Q: The target is the ADF-H domain-containing protein from Ectocarpus.

Target sequence: MQVGEAKALHTTKRSSGIDVSDASLAEAWASIRTDGEPQTNWCAFTYAEGSNSVIKLLGSGIGGVSELCSTLLDSMVAFCGVRVGDDKGSARFHRILFVGEEVGGMKKGRAALAKNAVFAVFEGASGGDHDFSSVEDLSVASVFQ

Starting minibinder: SAYEEFFRSLTPEAQRLFRELIRRFPDLSPAVAQRVMQRFANLGGDPELQERVLRNALRHPDRFRETLDEIERNLQ

Predicted structure:
């Protein structure tokens, strides 16, 4: 399943009620998808303050999954994209839904319903989709090794 | 310098936490230290997030070392 099919999975931001129109989102992912030196290798999105539907960039960087983990809080919902290399030199691109353990049930349910709309921003993420609720579990996940 | 301007953009508490972090990792290259500080300065303009992320780094020095190592590899 390749990049073209990931684009076909993208829902319009308005049809889902989720607003991903902030250009910083696609720009962060493009930086990850584009080979570079230094290589941007993670980004995270979260809800804009006071919103259940507007998505903003939380951060991005070159410090890998461990840097992503240092940014996440147990009280937050984050939609994350990561790039990892393998020993054969091929990059893998993963999508992560993080719903922290302190997140209330209503917001947790909304995040599950929003997942596909936000994940459509992460085009070409053929390394798979993953759910985490704990920074510790994410920090040791073997799939990102 | 750009390093000094990035540092001044942090809240006073974030500056104190960052100094403590740098003291705990005295072998950081200037390039890595600058990248780390820029990262903290750019945390969405949220002072509470800046402080919590810095405190978390101080509480988990092994995890922070992994981040520093990845940054250094990426800059080479």
């Amino acid at each position: 399943m390749q990049v073209g099919e990931a684009k076909a999975l993208h829902t319009t931001k308005r049809s889902s009620g989720i607003d991903v129109s902030d250009a910083s989102l696609a720009e962060a992912w493009a930086s990850i998808r584009t080979d570079g030196e230094p290589q941007t290798n993670w980004c995270a999105f979260t809800y804009a303050e006071g919103s259940n539907s507007v998505i903003k960039l939380l951060g991005s960087g070159i410090g890998g999954v461990s840097e992503l983990c240092s940014t996440l809080l147990d009280s937050m919902v984050a939609f994350c994209g990561v790039r990892v290399g393998d020993d054969k030199g091929s990059a893998r691109f993963h999508r992560i839904l993080f719903v922290g353990e302190e997140v209330g049930g209503m917001k947790k349910g909304r995040a599950a319903l929003a997942k596909n709309a936000v994940f459509a921003v992460f085009e070409g993420a053929s390394g798979g989709d993953h759910d985490f609720s704990s920074v510790e579990d994410l920090s040791v996940a073997s799939v990102f090794q | 310098s750009a390093y000094e301007e990035f540092f001044r953009s942090l809240t006073p508490e974030a500056q104190r936490l960052f100094r403590e972090l740098i003291r705990r990792f005295p072998d950081l290259s200037p390039a890595v230290a600058q990248r780390v500080m820029q990262r903290f300065a750019n945390l969405g303009g949220d002072p509470e997030l800046q402080e919590r992320v810095l405190r978390n780094a101080l509480r988990h020095p092994d995890r922070f070392r992994e981040t520093l190592d990845e940054i250094e590899r990426n800059l080479q």

All structures here, and all statements about binding, come from computation rather than experiment.

The first mutant pairs R52Y in the binder's helix 4 with T67N in helix 5. What happens?

A: Affinity is expected to fall sharply, and no reliable complex emerges. In the starting design, R52 rests against target L73, while T67 hydrogen-bonds to target S66 and the backbone of E67. An aromatic ring or a longer amide may fit poorly there, but either mutation could be responsible.

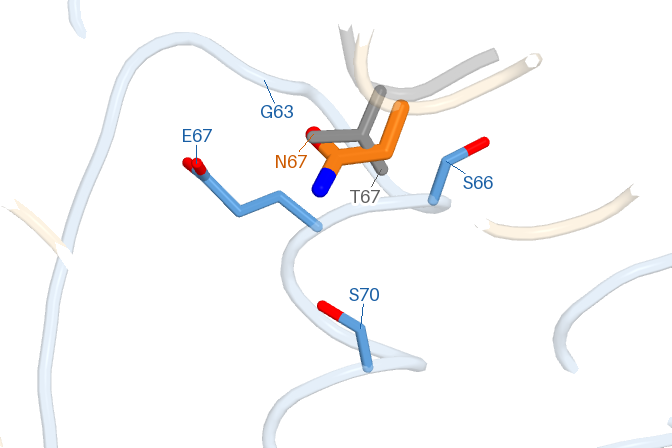
Binder T67N beside target S66, E67 and S70, with the old side chain gray, the new one orange and target residues blue. Only one of the repeated predictions is pictured each time, with dashes for its possible hydrogen bonds; the discussion ignores those that don't recur across predictions.

Q: What about R63I with N74Q, both in helix 5?

A: This pair is also expected to reduce affinity greatly. Binder R63 only grazes target S66, C69, V135 and S139, whereas N74 lies against P38, Q39 and I62 and hydrogen-bonds to the backbone of the latter two. The mutant has no dependable placement to compare, so the starting design remains the current lead.

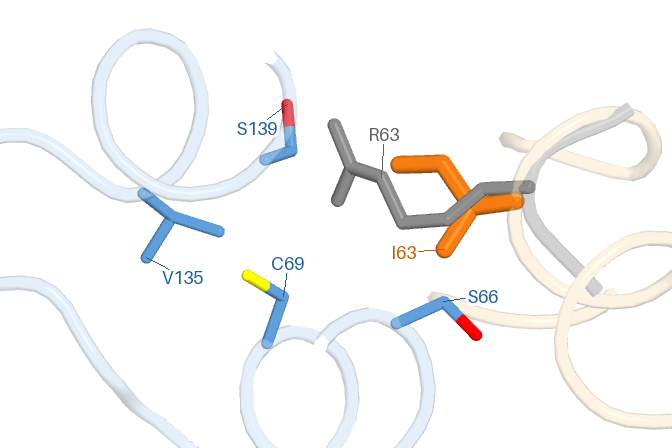
R63I overlaid on the earlier pose, near target S66, C69, V135 and S139.

Q: And N74Q combined with T67A?

A: Together they are expected to enhance affinity greatly, and this becomes the current lead. Binder A67 gives up threonine's hydrogen bonds but still sits against target S66 and E67, and binder E66 now bonds to S66. Q74 keeps the backbone bonds to target Q39 and I62, while binder E70 loses its bond to N41. A small residue at 67 may let the helix settle closer, though neither mutation is isolated. Since glutamine is acceptable here, R63I looks the likelier problem in the previous mutant.

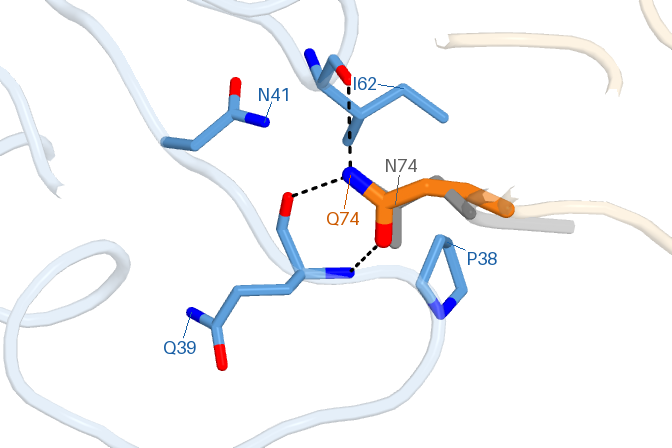
N74Q among target P38, Q39, N41 and I62.

Q: How does E66H, in helix 5, fare on that background?

A: A large loss of affinity is predicted. The mutation removes the carboxylate that accepts a hydrogen bond from target S66, and the binder no longer docks convincingly. The rigid, bulky ring may be hard to accommodate there.

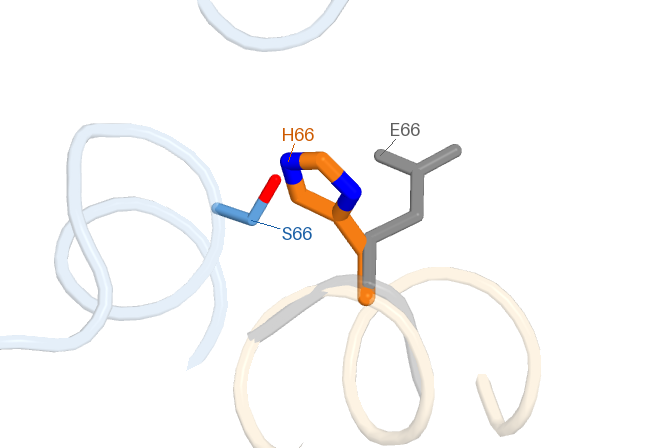
E66H overlaid on the earlier pose, next to target S66.

Q: What do A67V and E70Q do in the same helix?

A: They are expected to reduce affinity markedly. Binder V67 still touches target S66 and E67. Q70 stays on G63, sheds glutamate's like-charge proximity to target D86 and bonds to S66. However, binder E66 loses its own bond to S66, and I71 loses contact with G63. Valine's branch may wedge the helix outward, though the two effects are not separated.

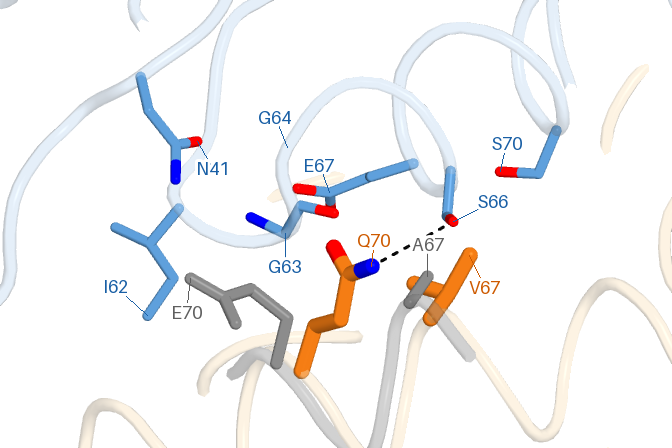
E70Q and A67V with target G63, S66, E67 and S70.

Q: Further along helix 5, what of R73K with Q74L?

A: Predicted affinity drops steeply, with no trustworthy arrangement of the chains. In the current lead, R73 forms a salt bridge with target D86, and Q74 bonds to the backbone of Q39 and I62. Lysine keeps the charge, but leucine's side chain cannot hydrogen-bond, which makes Q74L the more plausible cause.

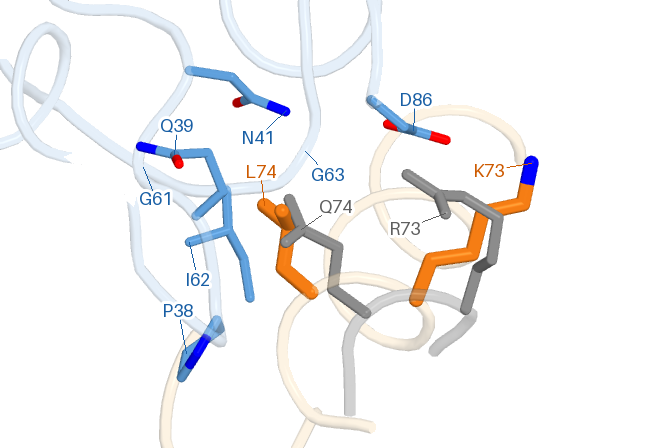
Q74L and R73K overlaid on the earlier pose, near target Q39, I62 and D86.

Q: Next comes N56Q in helix 4, with E70D in helix 5.

A: That combination is expected to reduce affinity substantially. Binder N56 bonds to the backbone of target L72 and leans on L73, while E70 covers G63. Lengthening one side chain and shortening the other could upset both contacts, but the modelled complex is too uncertain to tell.

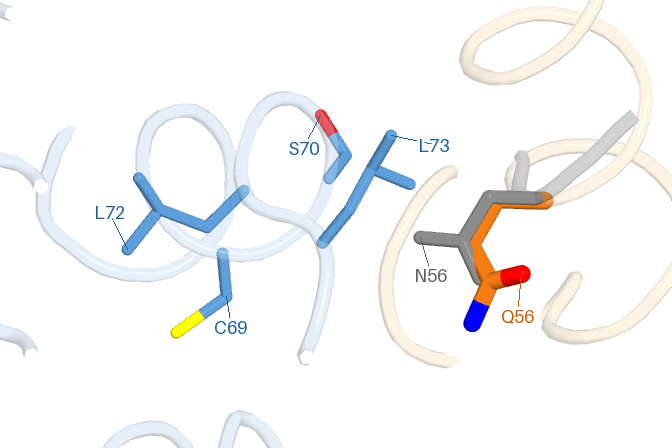
N56Q overlaid on the earlier pose, by target S70, L72 and L73.

Q: And R39K in helix 3, with E70N?

A: Much lower affinity is expected, again without a well-defined complex. Binder R39 makes a salt bridge with target E67 and hydrogen-bonds to S70 and T71. Lysine may not reproduce that spread of bonds, and asparagine at 70 may cover G63 less well.

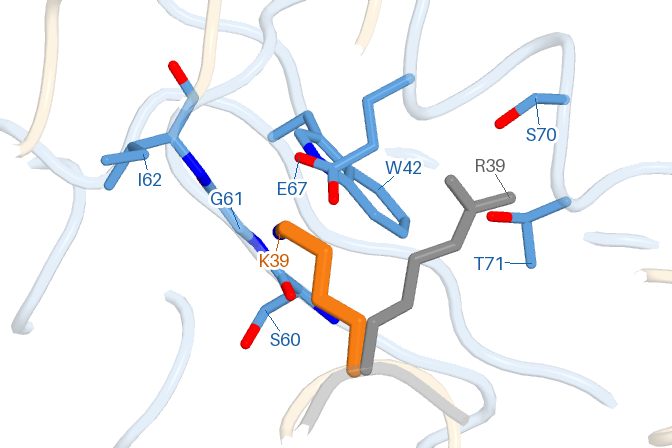
R39K overlaid on the earlier pose, facing target W42, E67, S70 and T71.

Q: What if N56L is paired with A67Q?

A: This is expected to reduce affinity heavily, and the binder's position becomes uncertain. Leucine cannot make N56's side-chain bond to the backbone of target L72, and glutamine adds bulk where alanine meets S66 and E67. Either could matter, though every mutant with something larger at 67 has fared worse than its parent.

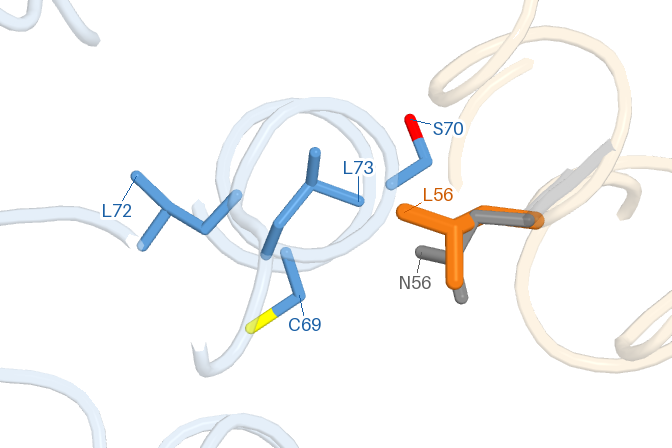
N56L overlaid on the earlier pose, beside target S70, L72 and L73.

Q: How about A57N alone, in helix 4?

A: It is expected to enhance affinity, and it is carried forward into the current lead. Alanine makes no consistent contact, whereas asparagine reaches target S70, resting on it and bonding to its backbone. Binder R39 also gains contact with target W42, L49 with M76, and I71 with E67. The added polar anchor probably helps seat the neighboring helices.

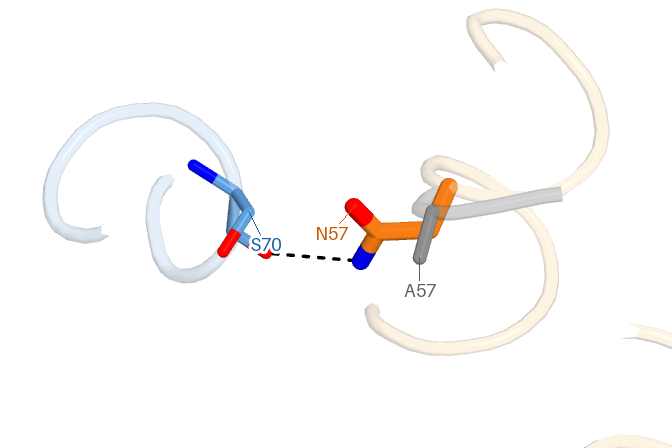
A57N next to target S70.

Q: Back in helix 5, what do R63K and E66S give?

A: Predicted affinity is essentially unchanged, so the current lead stays. Binder R63 lies against target V135 and S139; lysine keeps V135 and forms a salt bridge with E136. Serine at 66 loses the bond to target S66 and only brushes it, while binder G44 gains backbone bonds to target K56 and L58. Gains and losses may cancel.

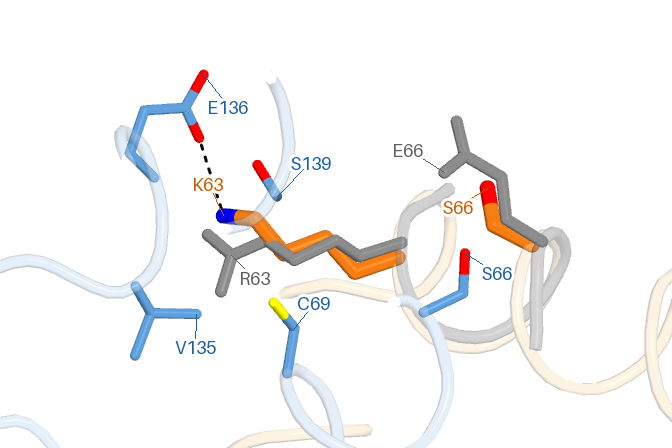
R63K and E66S near target S66, V135, E136 and S139.

Q: And E66D with E70W?

A: Again, little change in affinity is expected, and neither is kept. Binder D66 scarcely reaches target S66, W70 spreads over G63 and G64, and binder L49 loses M76. Glycines leave room for a flat ring, which may explain the tolerance. The bond from position 66 appears dispensable, so its loss alone is unlikely to explain E66H.

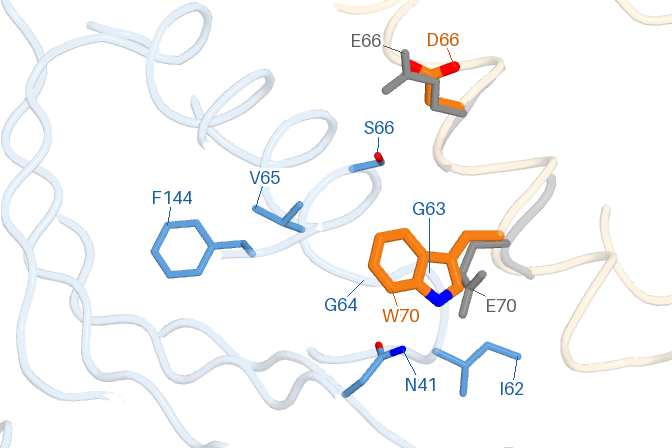
E70W and E66D by target G63, G64 and S66.

Q: What follows from V53E in helix 4, together with E70D?

A: They are expected to reduce affinity greatly, and the binder docks differently. In the current lead, V53 nestles against target T71 and L73. In the mutant, E53 lies on target A30, and D70 leaves G63 to bond with the backbone of G124. A charge probably suits valine's largely nonpolar niche badly, although E70D may contribute.

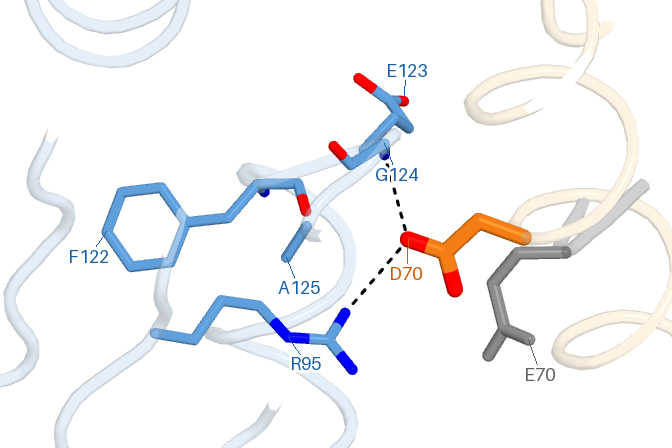
E70D with the earlier binder overlaid on the mutant's pose, near target E123, G124 and A125.

Q: What does R63K do by itself?

A: It is expected to leave affinity about the same, and is not adopted. Lysine trades arginine's packing on target V135 and S139 for a hydrogen bond to S139. Either long, positive side chain seems to serve, which also suggests that E66S had little effect earlier.

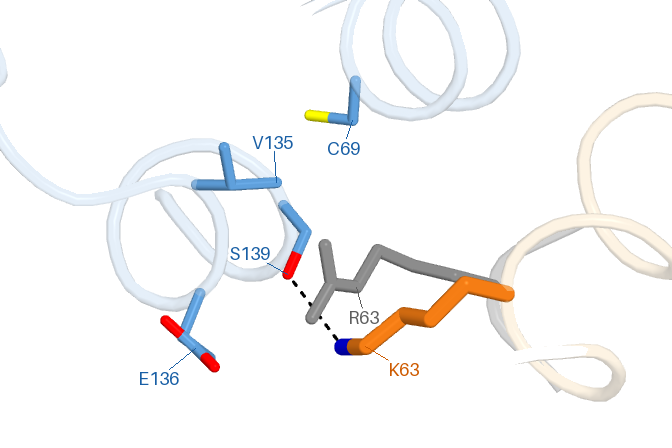
R63K beside target V135, E136 and S139.

Q: Consider D46N, in the loop before helix 4, with E70R.

A: A major reduction in affinity is predicted, with no credible binding mode. Neutralizing binder D46 should ease repulsion from target E49, so suspicion falls on arginine replacing E70 over G63. The existing contacts do not establish why.

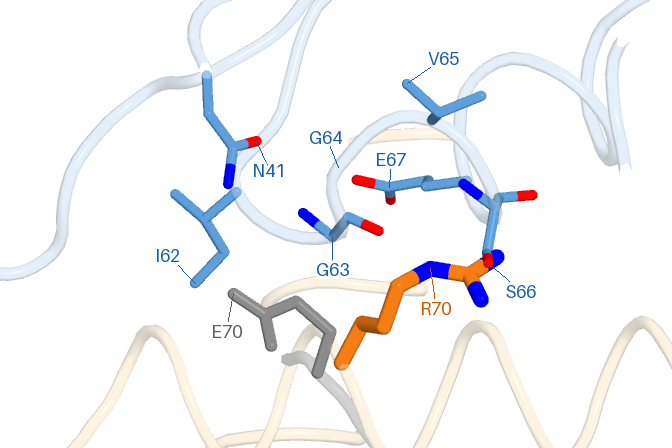
E70R overlaid on the earlier pose, near target N41, G63 and S66.

Q: And E70R with R35N, in helix 3?

A: This too is expected to reduce affinity sharply, leaving the docking unresolved. Binder R35 lies along target I62, which a short asparagine may not reach. E70R is common to both mutants, making it a suspect, though it never appears alone. Size is an incomplete explanation, since tryptophan was tolerated.

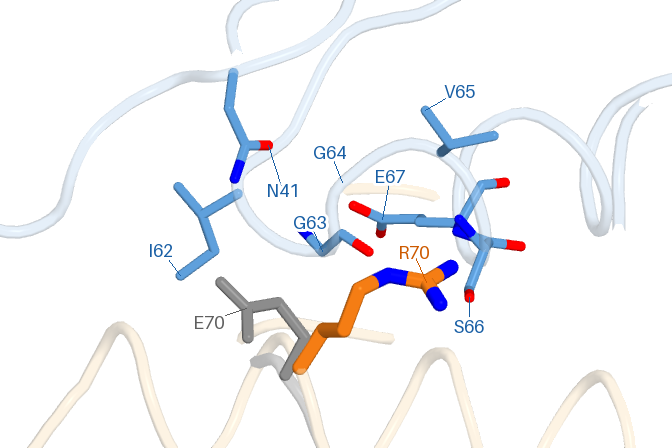
E70R overlaid on the earlier pose, with target I62, G63 and G64.

Q: What about R39H with E70Q?

A: The pair is expected to enhance affinity, and it becomes the current lead. Binder H39 gives up the salt bridge to target E67 and the bond to S70, but packs against W42 and T71 and still hydrogen-bonds to T71. Q70 stays on G63, and binder R63 gains contact with C69. A compact polar ring may suit the site beside W42, although the credit cannot be divided. Glutamine's presence here also points toward A67V as the earlier liability.

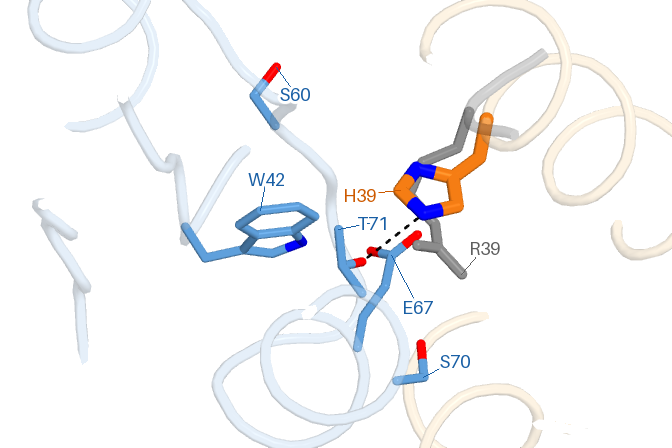
R39H among target W42, E67, S70 and T71.

Q: Which design is best overall?

A: That last mutant, which carries R39H, A57N, T67A, E70Q and N74Q. Its interface is confidently modelled, and its predicted affinity is far above the starting design's.

Final sequence: SAYEEFFRSLTPEAQRLFRELIRRFPDLSPAVAQRVMQHFANLGGDPELQERVLRNNLRHPDRFREALDQIERQLQ

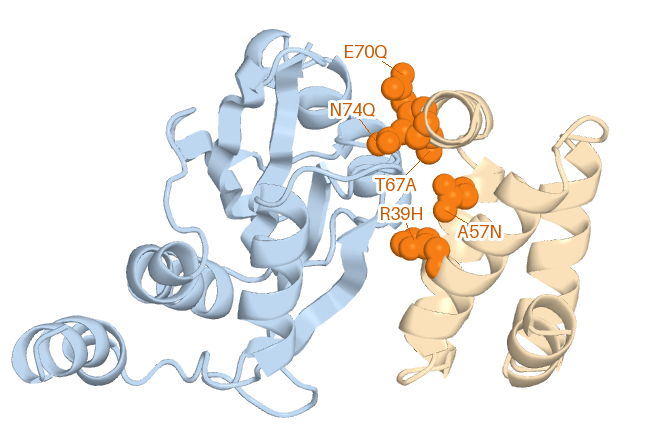
The final complex, with the target pale blue, the binder pale orange and side chains that differ from the start as orange spheres.

Q: What does this target want from a binder?

A: The predictions favor nonpolar packing combined with neutral amides that reach the target's backbone. Binder R35, I71 and L75 gather around target I62, while R52, V53 and N56 cover L73. Asparagine at 57 bonds to the backbone of S70, the only gain traced to a single mutation, and glutamine at 74 bonds to the backbone of Q39 and I62.

They also favor alanine at binder position 67, against target S66 and E67, and histidine at 39, against W42 and T71, together with glutamine at 70 over G63. Position 63 accepts arginine or lysine near target V135 and E136, and 66 tolerates glutamate, aspartate or serine.

The clearest thing to avoid is histidine at 66. With less certainty, because they come in pairs, the predictions disfavor larger residues at 67, leucine at 56 or 74, isoleucine at 63, lysine at 39, glutamate at 53, and arginine, aspartate or asparagine at 70.